The target is a DUF4382 domain-containing protein from Bacteroidota.

Target sequence: MRISNLFGLFVALLLVTGCDDNTEACDEGNKAVITIFNNSLCTPDVSVDGDEIASDMGILSLETVEVDAGNIDVEFDLAFISLCTAFDTSVTVACGDSVYIEFDGL

Starting binder sequence: SLFMYFATKDFIKRFKREVRAKLKSASGETAETLRYILEELDKLQKELEEVESEEELEEVKQNVIALAEMFKAQ

Here is the predicted structure of the unmutated complex.
């Protein structure tokens, strides 16, 4: 593994930032973070609570969105289906949560 | 990042499986293209093991994406 220096720095930053981000999210209006990763050969349109946050979301790309805590609907719509399965999902998040959703629609 | 490194590594493995699956029923120019894609994925898989920087990782990732677009056209 040739990324040990980058790994060490990255891990340290995440731990510190995570604690601070949790406090700010609850102080600043009951917020959570959703991270969406396209781990597929497909390029879906992505909507969060009816708001399109990505159109033709790129292969191996990440999208991060801040949401109000509560029940959050995430929709993956496909313009091309032959190798892909569209789906919708719902997650319940509390303030300060960081939730990861992966689209792997093979 | 370590996240993107492992994600790319896993993606290549799954992508190779899809290429091999389609190759089973392919012939002619489609089969030739699928074999080319599989060979290039083998090379990128080995290159990924030697990546030492985010720039090198991004290059591997972009090459994988290009092959994925070629595969989708088959």
């Amino acid at each position: 593994m040739r990324i040990s220096n980058l790994f060490g720095l990255f891990v340290a930053l995440l731990l510190v930032t995570g604690c601070d981000d949790n406090t700010e999210a609850c102080d600043e209006g009951n917020k959570a973070v959703i991270t969406i990763f396209n781990n597929s050969l497909c390029t879906p349109d992505v909507s969060v609570d009816g708001d399109e946050i990505a159109s033709d979301m790129g292969i191996l790309s990440l999208e991060t969105v801040e949401v109000d805590a509560g029940n959050i609907d995430v929709e993956f719509d496909l313009a091309f289906i032959s190798l892909c399965t569209a789906f919708d999902t719902s997650v319940t998040v509390a303030c300060g949560d960081s939730v990861y959703i992966e689209f792997d629609g093979l | 990042s370590l996240f993107m490194y492992f994600a790319t590594k896993d993606f290549i493995k799954r992508f190779k499986r899809e290429v091999r699956a389609k190759l089973k029923s392919a012939s002619g120019e489609t089969a030739e293209t699928l074999r080319y894609i599989l060979e290039e994925l083998d090379k990128l898989q080995k290159e990924l093991e030697e990546v030492e920087s985010e720039e090198e990782l991004e290059e591997v990732k972009q090459n994988v994406i290009a092959l994925a677009e070629m595969f989708k056209a088959q």

All structures and binding outcomes described here come from computational prediction, not from measurement.

## Position 69

What happens when Glu69→Leu puts a hydrophobic side chain on the binder's third helix?

Result: The variant scores about level with the starting design, which remains the baseline. Both side chains only graze the target's Ile59. The binder's Glu18 picks up a contact with the target's Leu41, to no evident benefit.

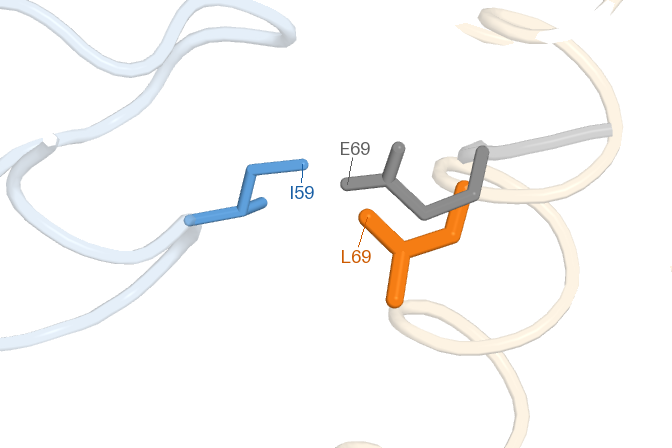
Glu69→Leu beside the target's Ile59, with the old side chain in gray, the new one in orange and target residues in blue. Throughout, dashed lines are the polar contacts of just the one model drawn; only those that persist from model to model count as bonds in the text.

## Position 68

Does adding a hydroxyl through Ala68→Ser make a difference?

Result: Predicted binding is essentially unchanged, and alanine stays. Either small residue merely brushes the target's Leu41 and Ile59. Elsewhere, the binder's Arg14 loses a hydrogen bond to the target's Asn39 and the binder's Phe71 leaves the target's Leu83, without apparent cost.

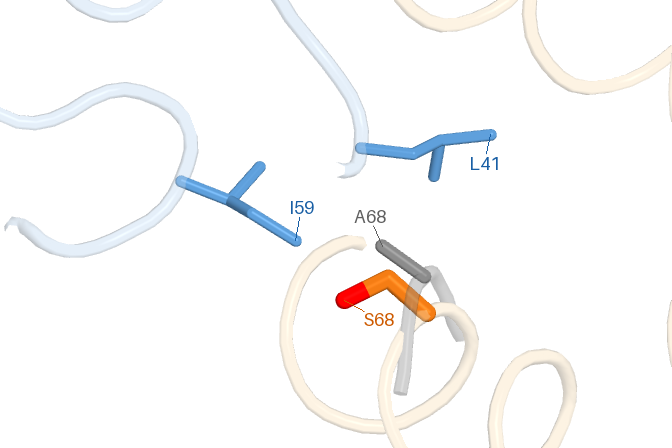
Ala68→Ser with the target's Leu41 and Ile59.

## Position 72

How does Lys72→Arg, an exchange of one positive side chain for another, fare?

Result: The edit is predicted to strengthen binding and joins the baseline. On the third helix, arginine keeps lysine's hydrogen bond to the backbone of the target's Leu41 but no longer rests against that residue, while the binder's Glu18 now does. Arginine's broad guanidinium group may suit this loop's backbone better, though the contacts do not clearly explain the gain.

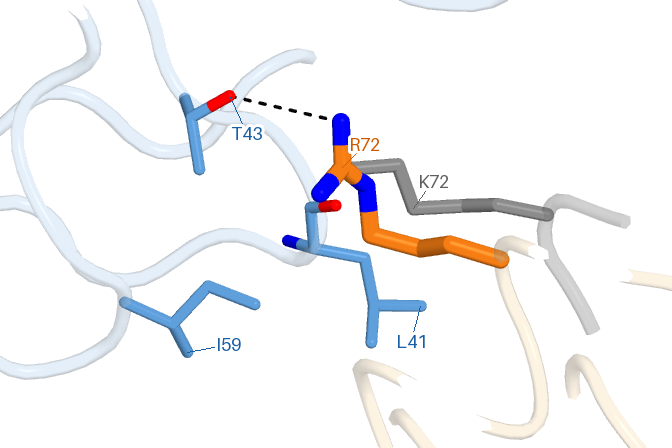
Lys72→Arg with the target's Leu41, Thr43 and Ile59.

## Positions 11 and 61

What follows from Phe11→Met + Lys61→Leu, on the first and third helices?

Result: This variant is predicted to bind far more weakly and is set aside. The binder's Phe11 lies against the target's Asn39, Ser40, Leu41, Ile59 and Leu60, and methionine fails to reach Ile59. The binder's Leu61 still touches the target's Leu60 but cannot make lysine's hydrogen bond to its backbone.

The binder also shifts, and its first helix gives up contacts with the target's Tyr100, Phe37 and Leu41. Losing a broad, rigid ring is a plausible cause, but the edits cannot be judged separately.

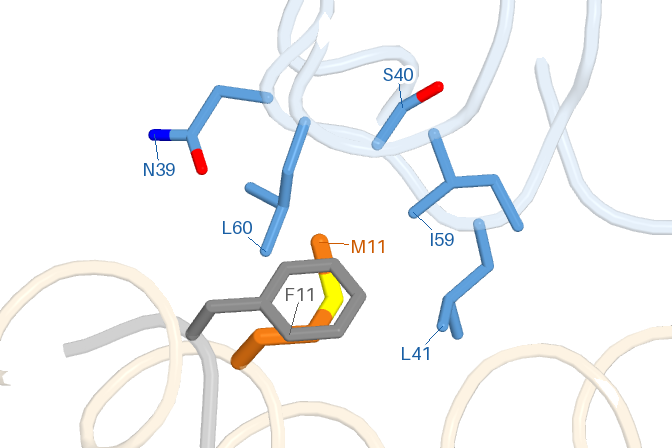
Phe11→Met among the target's Asn39, Ser40, Leu41, Ile59 and Leu60.

## Position 18

What does reversing a charge on the first helix with Glu18→Arg do?

Result: The variant is predicted to bind more tightly and becomes the baseline. Arginine retains the contact with the target's Leu41 and adds a hydrogen bond to the backbone of the target's Leu83. Unlike glutamate, it can donate to a backbone carbonyl, which may account for the improvement in this setting.

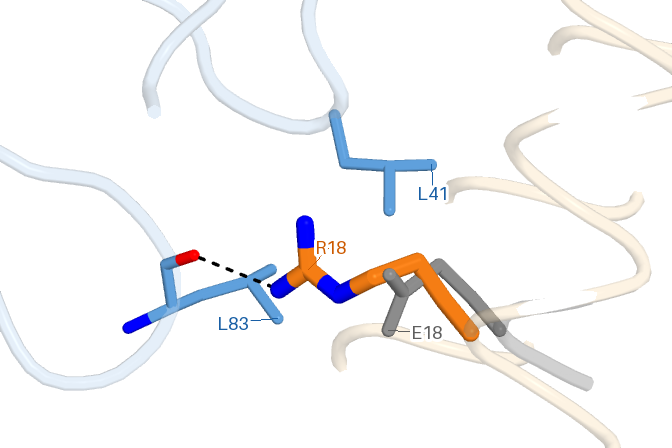
Glu18→Arg with the target's Leu41 and Leu83.

## Position 25

Does Ser25→Thr, farther along the first helix, matter?

Result: The variant scores on a par with the baseline, so serine is retained. Neither residue has a lasting contact with the target, leaving the extra methyl group with presumably little to do.

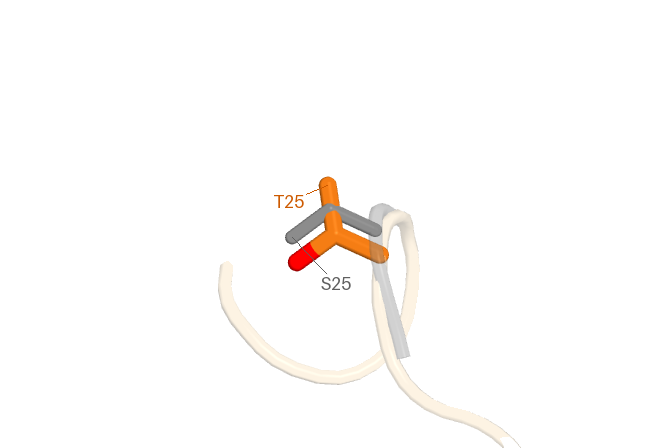
Ser25→Thr, with no target residue near enough to draw.

## Positions 11 and 52

How does the binder respond to Phe11→Val + Glu52→Trp?

Result: It is predicted to bind worse, and neither edit is kept. Valine reaches the target's Asn39 and Leu60 but misses Ser40, Leu41 and Ile59. The binder's Arg18 moves its packing from the target's Leu41 to Leu83, and the binder's Lys61 loses its hydrogen bond.

Position 52 sits in a binder loop and has no steady contact in either form. The smaller side chain at 11 is therefore the likelier cause, although it is not tested alone.

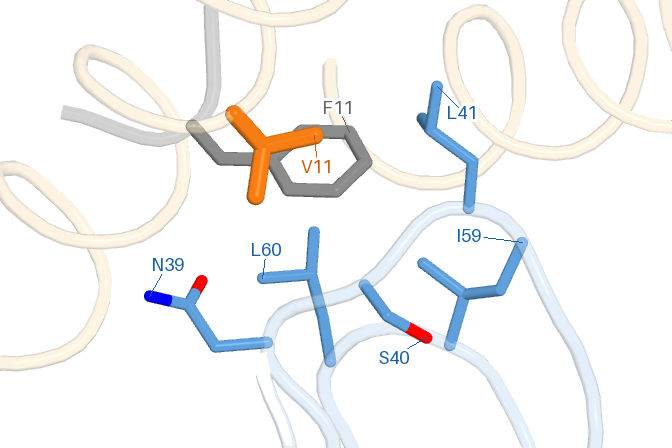
Phe11→Val with the target's Asn39, Ser40, Leu41, Ile59 and Leu60.

## Position 24

What comes of trimming a charged side chain with Lys24→Ala?

Result: Predicted binding stays about the same, and the baseline stands. This first-helix position does not steadily engage the target as lysine or as alanine, which fits the outcome.

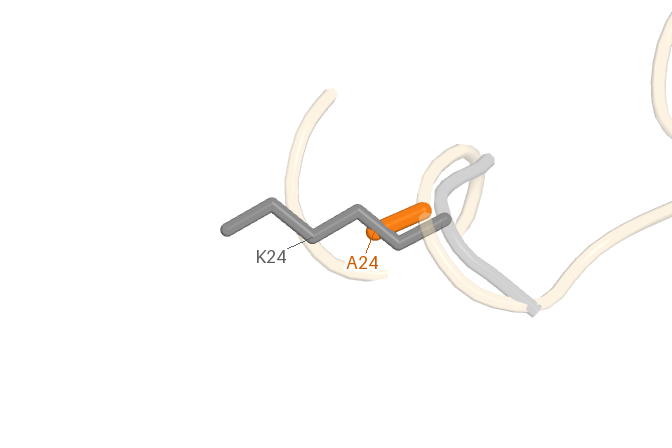
Lys24→Ala, with no target residue within drawing range.

## Positions 3 and 18

What is the effect of Phe3→Lys + Arg18→Tyr, both on the first helix?

Result: The pair scores far below the baseline and is dropped. The binder's Phe3 covers Phe37, Leu62 and Tyr100 on the target's strands, whereas lysine meets only Tyr100. Tyrosine at 18 stays against the target's Leu41 but loses the backbone hydrogen bond to Leu83, a residue the binder's Arg72 also stops touching. A charge probably suits the hydrophobic strand patch poorly, but either edit could contribute.

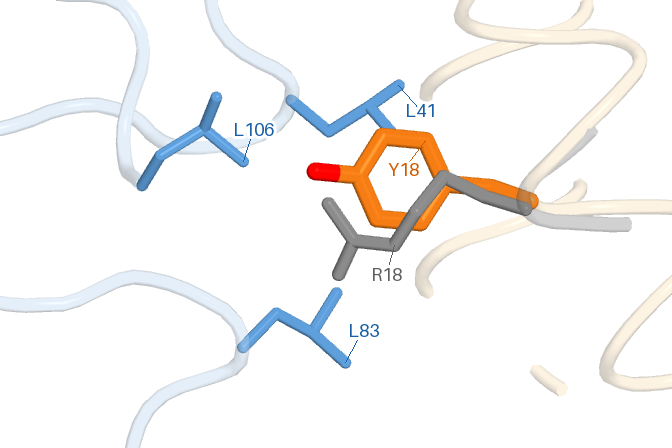
Arg18→Tyr with the target's Leu41, Leu83 and Leu106.

## Positions 15 and 51

Where does Phe15→Asn + Val51→Ala leave the design?

Result: The edits are predicted to weaken binding greatly and are not carried forward. On the first helix, asparagine still touches the target's Leu41 and adds a hydrogen bond to the backbone of Asn39, while the binder's Arg18 loses its bond to the target's Leu83. A small polar group may be a poor substitute for a ring beside leucine. Loop position 51 has no stable target contact, though an effect on the binder's fold cannot be excluded.

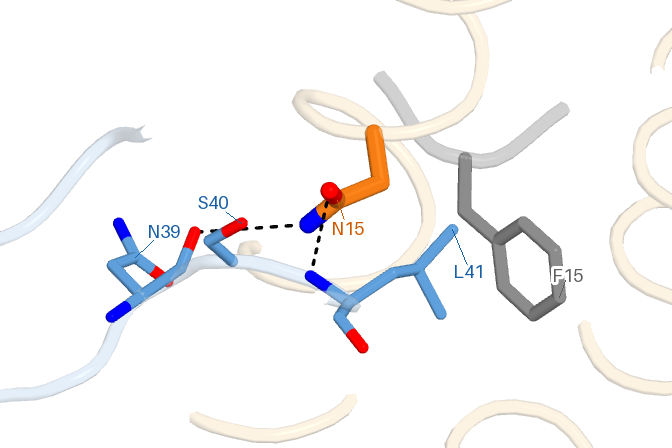
Phe15→Asn with the target's Asn39, Ser40 and Leu41.

## Positions 13 and 53

What happens with Lys13→Pro + Ser53→Thr, in the first helix and a loop respectively?

Result: The variant is predicted to bind better, and both edits enter the baseline. The contacts do not explain why: neither position steadily touches the target, and the binder's Lys61 loses its hydrogen bond to the backbone of the target's Leu60. Proline usually disrupts helices and might alter this one's shape, but neither edit can be credited individually.

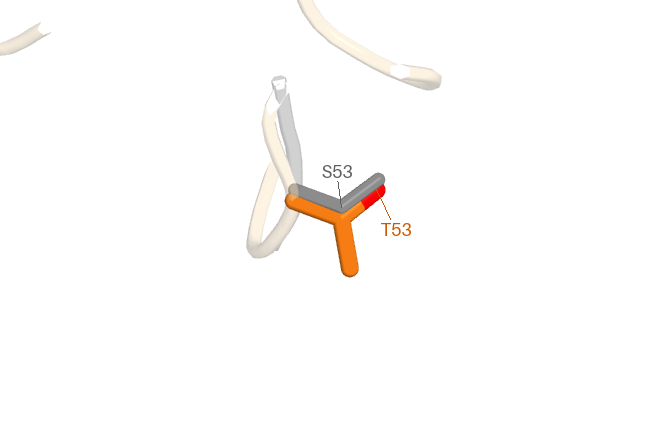
Ser53→Thr, with no target residue close enough to show.

## Positions 18 and 72

How does Arg18→Glu + Arg72→Asn compare with the baseline?

Result: The two designs score about the same, and both arginines stay. Glutamate still rests on the target's Leu41, and asparagine still bonds to its backbone. Gone are the contacts with the target's Leu83 and the hydrogen bond that the binder's Arg72 by now makes to the target's Thr43. Despite the earlier gains, those extra interactions appear dispensable here.

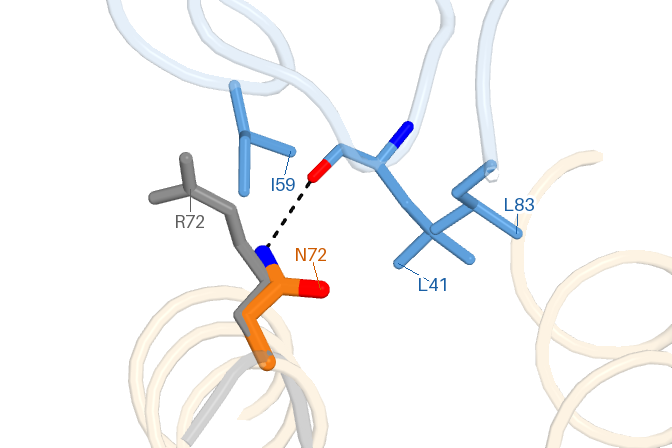
Arg72→Asn with the target's Leu41, Ile59 and Leu83, the old binder overlaid on the new pose.

## Positions 15 and 65

What does Phe15→Trp + Ile65→Gln bring?

Result: The variant is predicted to bind much worse and is discarded. Tryptophan keeps the contact with the target's Leu41. On the third helix, glutamine touches the target's Ile59 and bonds to its backbone, but loses isoleucine's contact with Leu60. The binder changes position, perhaps because of the bulkier ring, the polar group on a hydrophobic surface, or both.

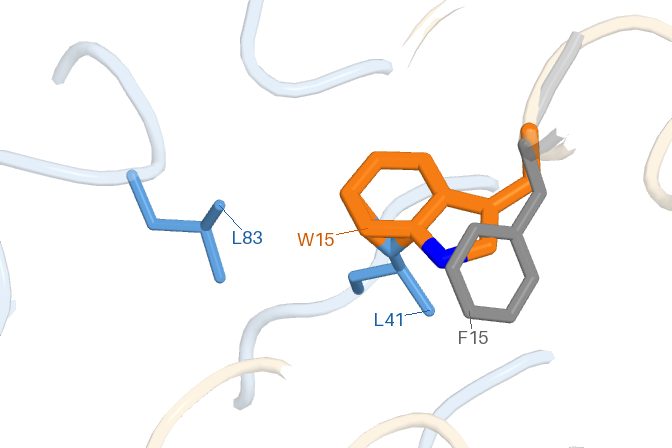
Phe15→Trp with the target's Leu41 and Leu83, the old binder superimposed on the new pose.

## Positions 14 and 72

How does Arg14→His + Arg72→Ser turn out?

Result: It scores below the baseline, which is retained. Histidine loses the hydrogen bonds that the binder's Arg14 makes to the target's Asn39. Serine only skims the target's Leu41 and Leu83, with no bond to the Leu41 backbone or to Thr43, and the binder shifts. This variant alone cannot show which loss matters.

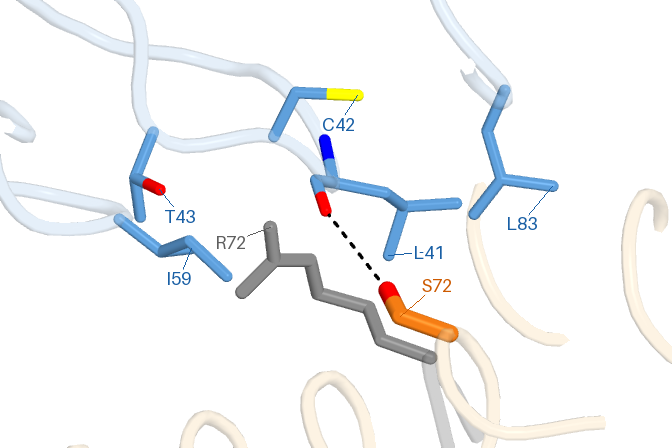
Arg72→Ser with the target's Leu41, Cys42, Thr43, Ile59 and Leu83.

## Position 14

What does Arg14→Ser do by itself?

Result: Predicted binding hardly changes, and arginine is kept. Serine also abandons the target's Asn39, so those hydrogen bonds seem to contribute little. That points toward position 72 as the source of the previous decline, although histidine at 14 could carry a cost of its own.

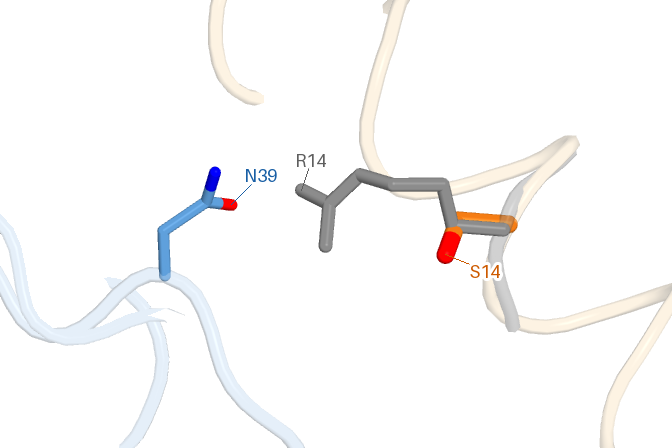
Arg14→Ser beside the target's Asn39.

## Positions 11 and 69

What is the outcome of Phe11→Tyr + Glu69→Lys?

Result: The variant is predicted to bind about as well as the baseline and is not adopted. Tyrosine keeps most of phenylalanine's contacts, trading the target's Leu41 for Leu106 and bonding to the backbone of Ser40. Lysine at 69 gives up only marginal contacts. Set beside the methionine and valine variants, this suggests that position 11 favors an aromatic ring.

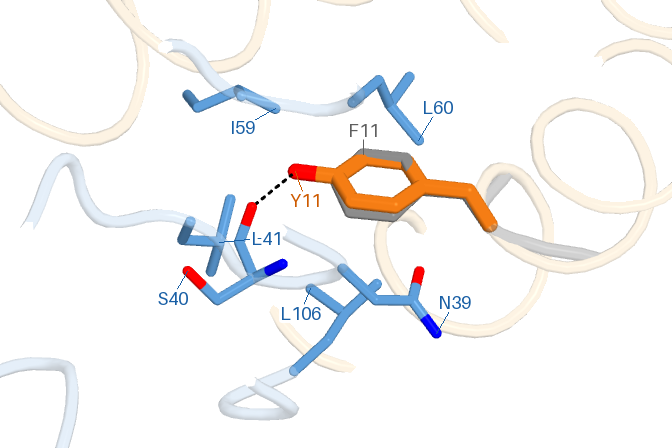
Phe11→Tyr with the target's Asn39, Ser40, Leu41, Ile59, Leu60 and Leu106, the old binder overlaid on the new pose.

## Positions 3 and 69

And what of Phe3→Tyr + Glu69→Asp?

Result: This pair is predicted to bind far more weakly, so the baseline holds. Tyrosine forms a hydrogen bond to the target's Tyr100 and stays on Leu62, but leaves Phe37. Aspartate just brushes the target's Ile59. Since other variants at 69 are tolerated, position 3 is the stronger suspect, and both replacements tried there lose the contact with the target's Phe37.

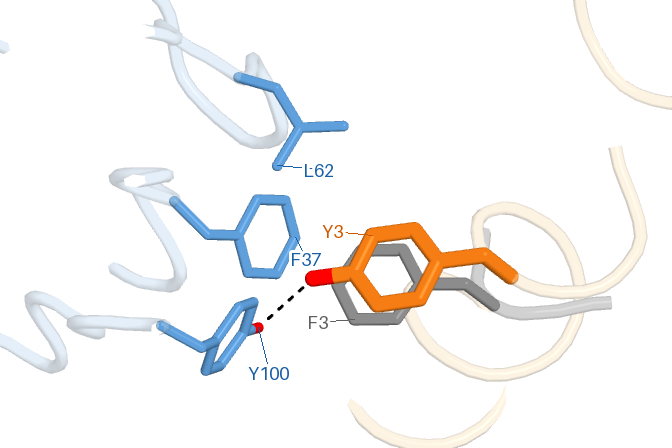
Phe3→Tyr with the target's Phe37, Leu62 and Tyr100.

## Position 65

How does a larger hydrophobic side chain, Ile65→Phe, fare?

Result: The edit is predicted to weaken binding and is left out. The ring lies against the target's Thr43 and Ile59 instead of Ile59 and Leu60. The binder moves, bringing its Met4 and Thr8 onto the target's Leu60, but these added contacts do not compensate. Isoleucine's compact, branched shape probably fits the site better.

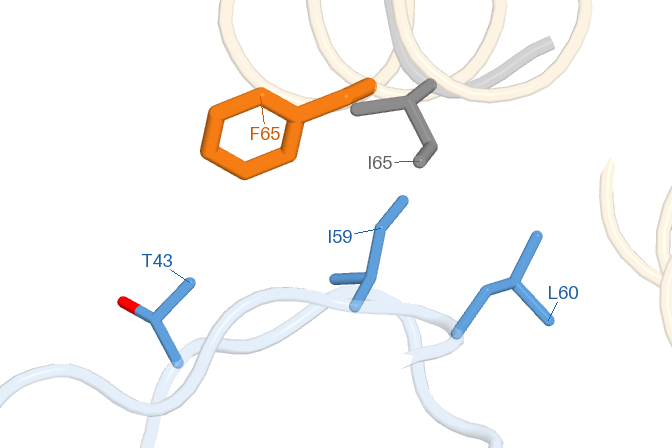
Ile65→Phe with the target's Thr43, Ile59 and Leu60.

## What the target wants

The best design carries Lys13→Pro + Glu18→Arg + Ser53→Thr + Lys72→Arg. It is predicted to bind far better than the starting design, with a confidently modelled interface.

Final binder sequence: SLFMYFATKDFIPRFKRRVRAKLKSASGETAETLRYILEELDKLQKELEEVETEEELEEVKQNVIALAEMFRAQ

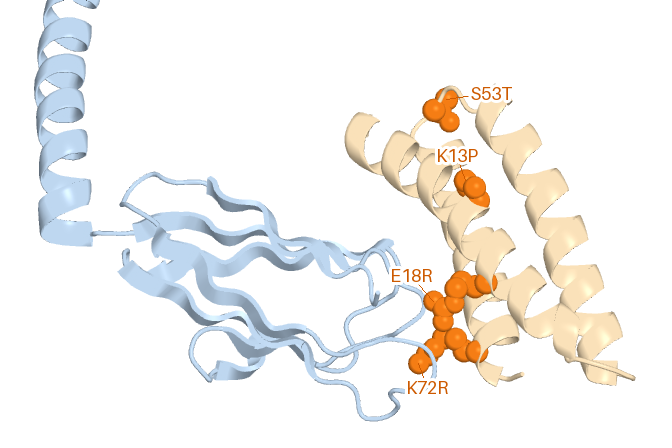
The final complex, with the target in pale blue, the binder in pale orange and side chains that differ from the start as orange spheres.

The predictions favor a closely fitted hydrophobic face. The binder's Phe3, accompanied by Met4 and Ala7, covers the target's strand patch around Phe37. Phenylalanine or tyrosine at binder position 11 spans the target's Asn39 loop and its Ile59 and Leu60. The binder's Phe15 rests on the target's Leu41, and the binder's Ile65 fits against the target's Ile59 and Leu60. Most of these preferences are inferred from paired edits.

Around that face, the predictions favor a side chain at binder position 72 that donates a hydrogen bond to the backbone of the target's Leu41. Arginine helps there and at 18 when first introduced, though asparagine at 72 with glutamate at 18 later does about as well. Binder positions 14, 24, 25, 68 and 69 tolerate at least some changes, and the gain from Pro13 with Thr53 remains unexplained.

The variants to avoid, on these predictions, are those that make position 3 more polar, remove the ring at 11, put polar or bulkier residues at 15 or 65, or shorten 72 until its backbone bond is lost. A new hydrogen bond does not appear to make up for disturbed hydrophobic packing.